The target was the DnaB-like helicase N-terminal domain-containing protein from Borreliella.

Target sequence: MQIAVNNKNIGKKYILSNRDSENIVIGSLLNNTAQIEKVLLYLSPEDFDFDVNRKIFSCMVNLHQKGVSIDPIIVLDALVKNNKSNRPFFDFEVREYVDTISTYATVDTVVETHCNIIRDCSMRRTVIGMVDDIARLATDGSVGLETLFDNVQNRVNLIEN

Starting minibinder sequence: SDARIFLLGYAELRAQHPPDDSGLSPEEREEQARMRRIPAIEYRIAQGGDSIDPDELARLRAEYAALVPDKSDAEVDEAIADVRRELREWLRQ

Predicted starting complex, target first:
């Protein structure tokens, strides 16, 4: 069974980022845009680690918030029109990306699983960022220990909420 | 910017999903190859950065301009300059 062979390596390799899961969620939204409200229960644009996926999702969210239809043609047009580029084949690249990512689409019940994977990766990246910030504060001689420990506690509280 | 985001995203995705020319007519294959040549040139220029051989850059610039005949020389030069600046910074990670 293929699943059992890869579980250990997949988990370790993709702890902080998972492009396949991001592509699956974006592709599934492009094929069934009604899912946007469900996906928004799990994800915000910042949860996507890959810039292009973050840009596409952010575009969908913006259109959804304005009450504009988010079908694939409208999303593609918004991506091309709102973000002018001097590159002569920009439209072609955007269209090819969207077409390719759409082949990642899967059934609605599996999409939720990938949302959780993306969210988990995003939360782990946030924790690593907080560790870096704490290390920076701990090495700053102008920061007293009480202030340092208060900062650590506040960051932990933000994660728990 | 958007130019960097989609060029790099496209290049990365294409590396994972090389083009599948099966089922394409010879004319379709040629057209797709031509359209994909632009990102390939842009990526080569980005990888070379300041180290790219000036003769190679001139040949690539000439090929690039031929692929987009509706763009002025100034527009082509600006696009190439953007590619060199923005993509080089990203690729140096």
């Amino acid at each position: 069974m293929q699943i059992a062979v890869n579980n250990k390596n997949i988990g370790k390799k993709y702890i902080l980022s998972n492009r396949d899961s991001e592509n699956i969620v974006i592709g599934s939204l492009l094929n069934n845009t009604a899912q946007i409200e469900k996906v928004l229960l799990y994800l915000s644009p910042e949860d996507f680690d890959f810039d292009v996926n973050r840009k596409i999702f952010s575009c969908m969210v913006n259109l959804h918030q304005k009450g504009v239809s988010i079908d694939p043609i409208i999303v593609l047009d918004a991506l091309v029109k709102n973000n002018k580029s001097n590159r002569p084949f920009f439209d072609f690249e955007v269209r090819e990306y969207v077409d390719t990512i759409s082949t990642y689409a899967t059934v609605d019940t599996v999409v939720e699983t990938h949302c959780n994977i993306i969210r988990d990766c995003s939360m782990r990246r946030t924790v690593i960022g907080m560790v870096d910030d704490i290390a920076r504060l701990a090495t700053d001689g102008s920061v007293g220990l009480e202030t340092l420990f208060d900062n650590v506690q506040n960051r932990v509280n933000l994660i728990e909420n | 910017s958007d130019a960097r985001i989609f060029l790099l995203g496209y290049a990365e995705l294409r590396a994972q999903h090389p083009p599948d020319d099966s089922g394409l007519s010879p004319e379709e294959r040629e057209e797709q190859a031509r359209m994909r040549r632009i990102p390939a040139i842009e990526y080569r220029i980005a990888q070379g950065g300041d180290s790219i051989d000036p003769d190679e850059l001139a040949r690539l610039r000439a090929e690039y301009a031929a692929l987009v005949p509706d763009k002025s020389d100034a527009e082509v030069d600006e696009a190439i300059a953007d590619v060199r600046r923005e993509l080089r910074e990203w690729l140096r990670q």

All structures and binding effects described here were computed, and none has been tested experimentally.

## Step 1: L13R and H17F

Binder L13, in helix 1, lay against target Y97, T100 and I101, while binder loop residue H17 touched target T100 and hydrogen-bonded to Y104. With both replaced, predicted binding was reduced, and the starting design remained the reference. No reliable complex emerged. A charge on a largely nonpolar patch or the missing hydrogen bond could have been responsible.

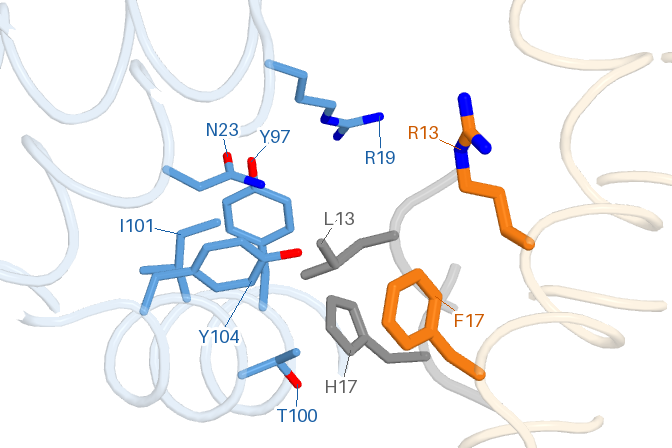
L13R and H17F overlaid on the reference pose, with old side chains gray, new ones orange, and target residues, including Y97, T100 and Y104, blue. Only one of the repeated predictions is pictured each time, with dashes for its possible hydrogen bonds; a bond that most other predictions lack is treated as absent in the text.

## Step 2: A3S and R14M

In binder helix 1, A3 grazed target S85 and R87, and R14 formed a salt bridge with target E96 and a hydrogen bond with T100. The calculation favored the pair, which became the reference. S3 made a backbone hydrogen bond with target R87 and touched F90, while M14 rested against target E96 and T100. These contacts may have outweighed the lost polar ones, including binder H17's bond to target Y104.

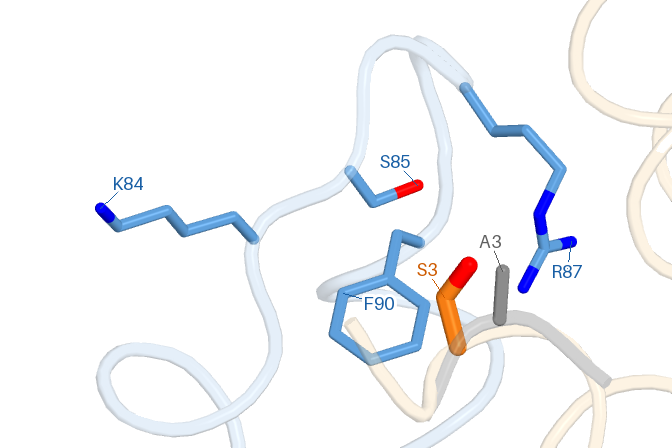
A3S beside target S85, R87 and F90.

## Step 3: L13A

Binder L13 now contacted target Y97 and T100. Predicted affinity fell sharply with alanine, so leucine stayed. The variant could not be placed reliably, suggesting that this patch needed a sizable nonpolar side chain, which neither alanine nor the earlier arginine offered.

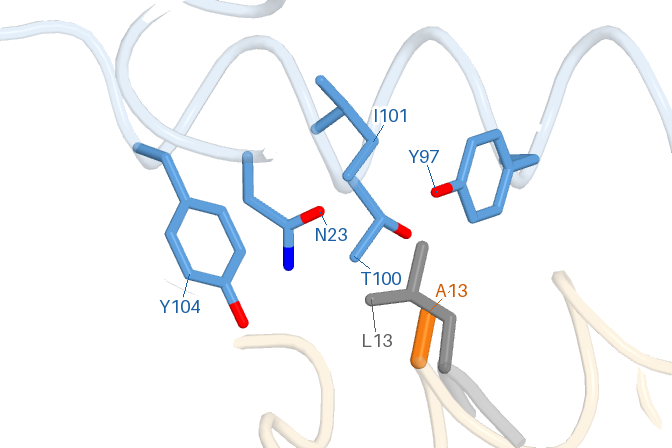
L13A near target Y97, T100 and I101.

## Step 4: R36E and V68L

Binder R36, in helix 2, touched target F92 and formed a salt bridge with E96; binder loop residue V68 met target P88. The changes were strongly disfavored by the calculation and dropped. The binding geometry was uncertain. Repulsion between E36 and target E96 was a plausible cause, though the larger leucine may have contributed.

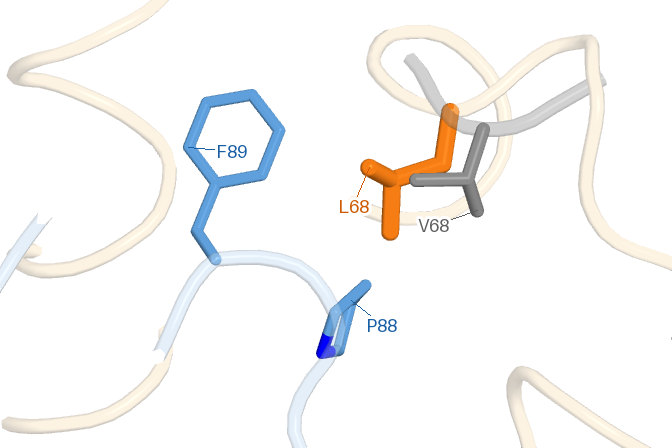
V68L beside target P88 and F89.

## Step 5: E12Y

In helix 1, binder E12 formed a salt bridge with target R19. By the model, the tyrosine variant was much less likely to bind, and the reference stood. Its contacts were unresolved, but removing the charge opposite that arginine probably mattered.

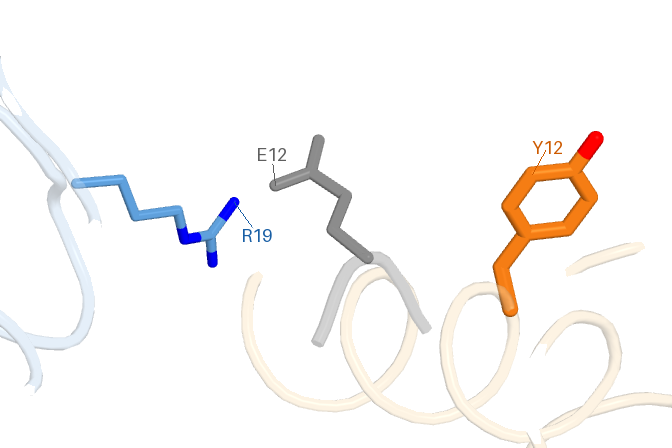
E12Y overlaid on the reference pose near target R19.

## Step 6: M35K

Binder M35, in helix 2, leaned on target F89 and F92. Predicted binding improved with lysine, which was carried forward. K35 touched both rings too, perhaps using its hydrocarbon stem while its charge stayed in water. Binder Y10 gained contact with target Y97, but other contacts with target N86, R87 and E93 disappeared, leaving no clear explanation.

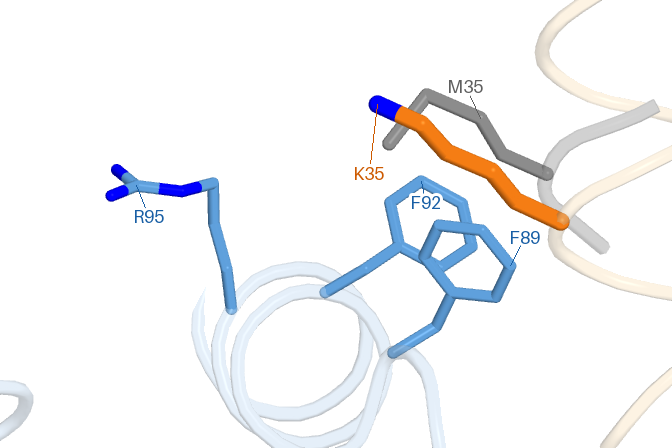
M35K with target F89, F92 and R95.

## Step 7: Y10F and Q16H

On helix 1, binder Y10 touched target E93 and Y97 and hydrogen-bonded to E96, while binder Q16 hydrogen-bonded to target D20. Predicted affinity fell steeply, and neither change was kept. No dependable arrangement was found. Losing the tyrosine hydroxyl may have hurt, but its effect could not be separated from that of Q16H.

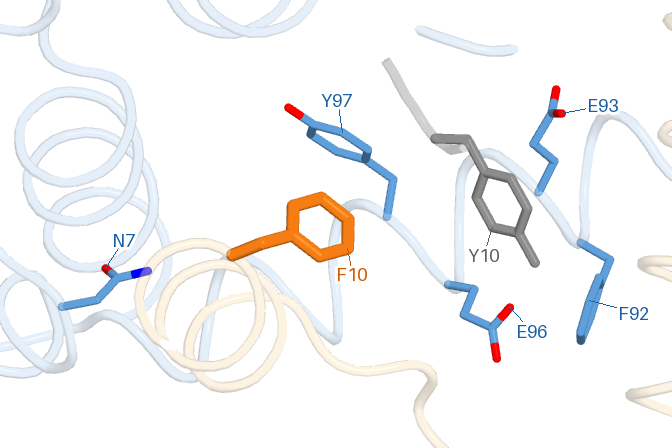
Y10F overlaid on the reference pose near target E93, E96 and Y97.

## Step 8: E42D and Y64L

Binder E42, in helix 2, formed a salt bridge with target R87 close to the like-charged E93; binder Y64, in helix 3, touched target P88. Predicted binding was greatly reduced, leaving the reference in place. D42 kept both charge interactions, and L64 met target F89 instead. The binder shifted, with helix 1 losing contacts to target N83, R87 and E93 while others formed. The shorter side chains may have seated it less well.

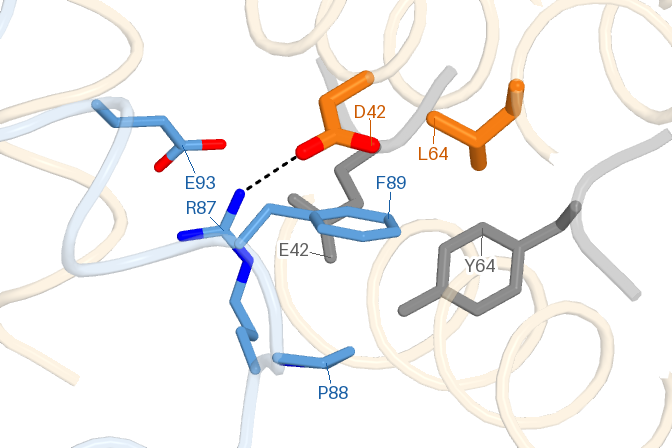
E42D and Y64L with target R87, P88, F89 and E93.

## Step 9: E12D and Q16L

Binder E12 paired with target R19, and binder Q16 hydrogen-bonded to target D20. The calculation heavily disfavored these helix 1 changes, and they were discarded. The variant's placement was unclear. Aspartate may have been too short for the salt bridge, and leucine's side chain could not hydrogen-bond.

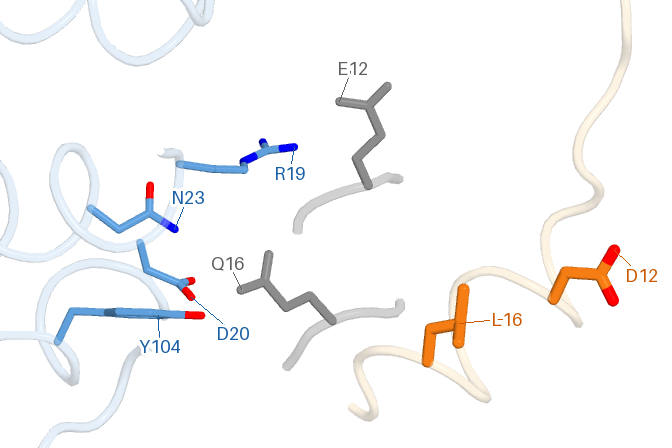
E12D and Q16L overlaid on the reference pose near target R19 and D20.

## Step 10: S3A and I5A

Early in helix 1, binder S3 hydrogen-bonded with target S85 and R87 and touched F90, while binder I5 contacted target D51, V52 and K55. The double alanine variant was far less likely to bind, by the model, and was set aside. It had no trustworthy pose, possibly through losing the serine hydroxyl, the isoleucine's bulk or both.

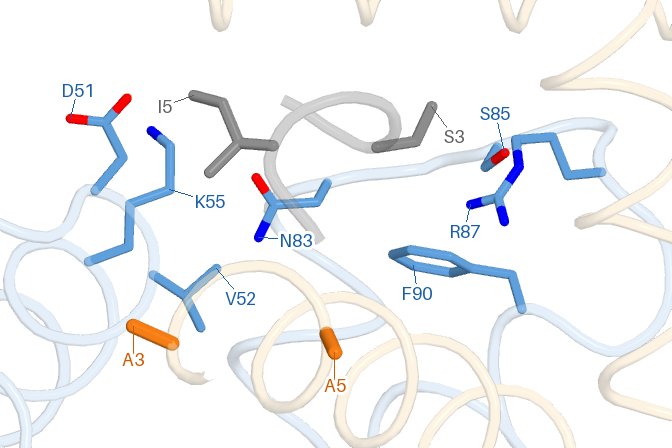
S3A and I5A overlaid on the reference pose near target V52, K55, S85 and R87.

## Step 11: F6L

Binder F6 reached from helix 1 into a mostly hydrophobic cluster of target V52, L79, N83, F90 and V94. Leucine brought a large fall in predicted affinity, so phenylalanine remained. New contacts could not be assigned, but the smaller side chain probably underfilled the site.

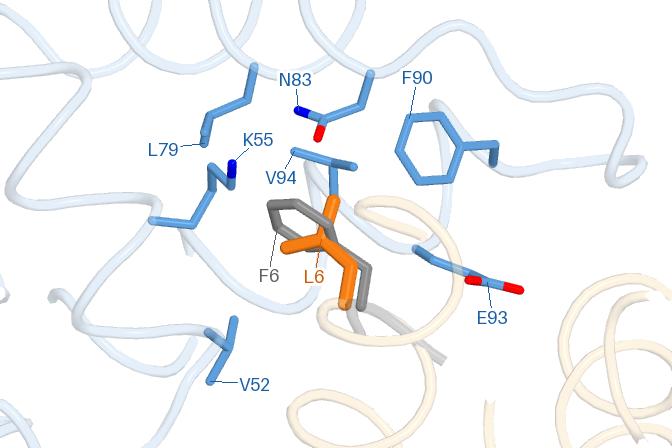
F6L among target V52, L79, F90 and V94.

## Step 12: L7Y and R36E

Binder L7, in helix 1, lay against target R87, and binder R36 engaged target F92 and E96. Predicted binding was much reduced, and the reference held. The complex was poorly defined. Both variants carrying R36E fared badly, consistent with repulsion from target E96, although neither isolated that change.

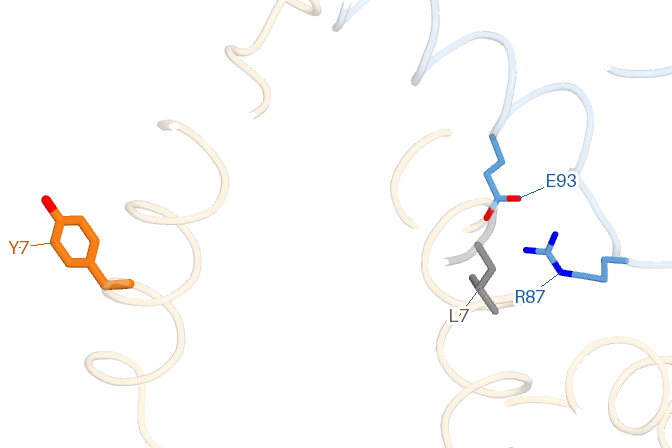
L7Y overlaid on the reference pose near target R87 and E93.

## Step 13: Q32N and P39N

In binder helix 2, Q32 touched target F92 and P39 only brushed target R87. Predicted affinity rose, making this variant the reference. N32 retained the ring contact, and N39 lightly met target R87, F89, F92 and E93. Among changes elsewhere, binder H17 hydrogen-bonded to target Y104 instead of T103. Removing proline may have relaxed the helix, but the local contacts did not explain the gain.

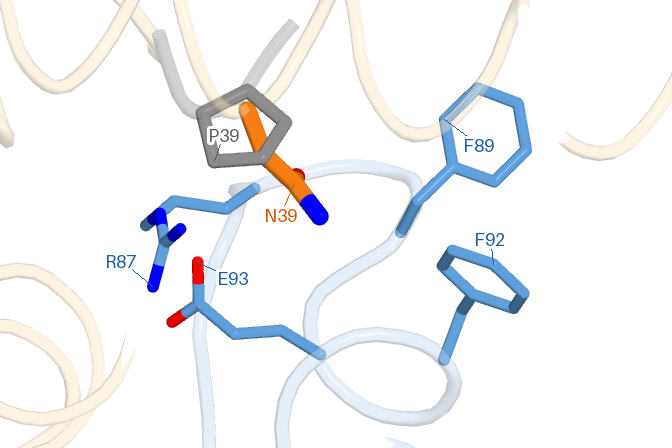
P39N near target R87, F89, F92 and E93.

## Step 14: E42F

Binder E42 still paired with target R87 near E93. Phenylalanine was disfavored by the calculation and not retained. F42 touched target P88, but that contact and the relief of charge repulsion apparently did not make up for the lost salt bridge.

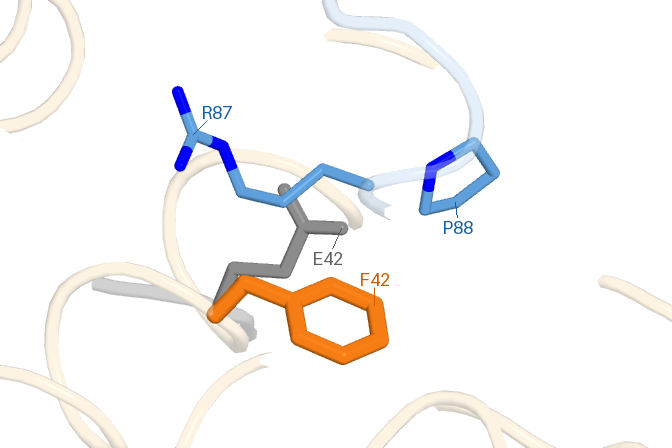
E42F beside target R87 and P88.

## Step 15: L7H and H17L

Binder L7 touched target R87 and made a backbone hydrogen bond with E93; binder H17 contacted target T100 and hydrogen-bonded to Y104. Replacing both cut predicted binding severely, so the reference was kept. No convincing pose resulted. As in step 1, position 17 lost its polar side chain, though weaker packing at position 7 was also possible.

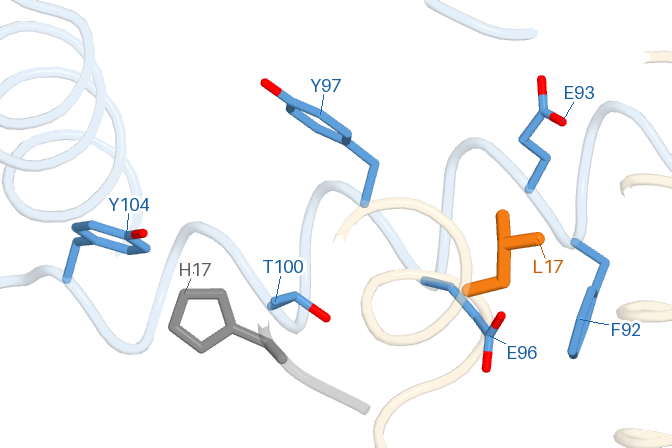
H17L overlaid on the reference pose, with target Y97, T100 and Y104.

## Step 16: G9A

Binder G9, in helix 1, had only marginal contact with target R19, V52 and Y97. Alanine improved predicted binding and was adopted. Its methyl group settled against target V52 and Y97, probably filling a small gap and perhaps steadying the helix.

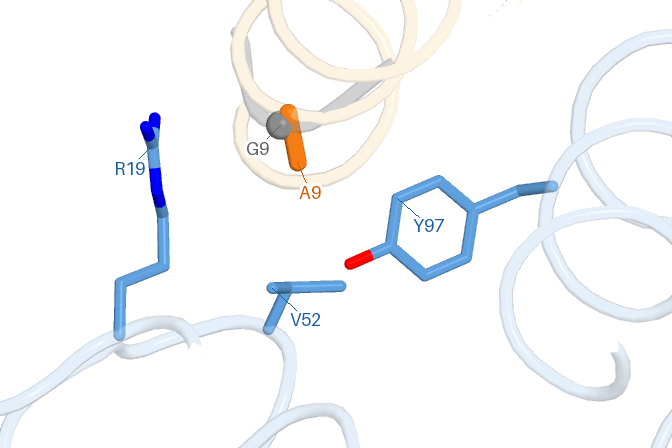
G9A with target R19, V52 and Y97.

## The design and its interface

The best design combined A3S, G9A, R14M, Q32N, M35K and P39N. Its predicted binding was greatly improved over the start, and its interface was modeled with confidence.

Final sequence: SDSRIFLLAYAELMAQHPPDDSGLSPEEREENARKRRINAIEYRIAQGGDSIDPDELARLRAEYAALVPDKSDAEVDEAIADVRRELREWLRQ

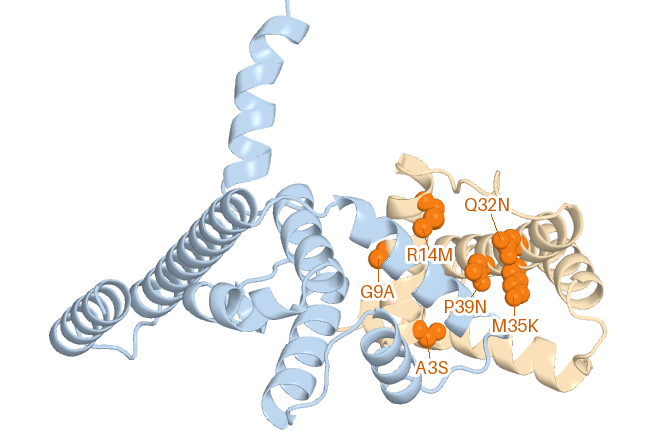
The final complex, with the target pale blue, the binder pale orange and the changed side chains as orange spheres.

The predictions favored a nonpolar face on binder helix 1: phenylalanine at 6 for the target cluster around V52 and F90, alanine at 9 against target V52 and Y97, and leucine at 13 over target Y97 and T100. They also favored glutamates at 12 and 42, opposite target R19 and R87, and lysine at 35 along target F89 and F92.

Paired changes gave less certain support for hydrogen bonding by binder S3, Y10, Q16 and H17, packing by I5, L7, M14 and Y64, asparagines at 32 and 39, and arginine at 36 facing target E96. The calculation disfavored shrinking binder F6 or L13, replacing either salt-bridging glutamate with an aromatic residue, and combinations that shortened those glutamates or placed an acid opposite target E96.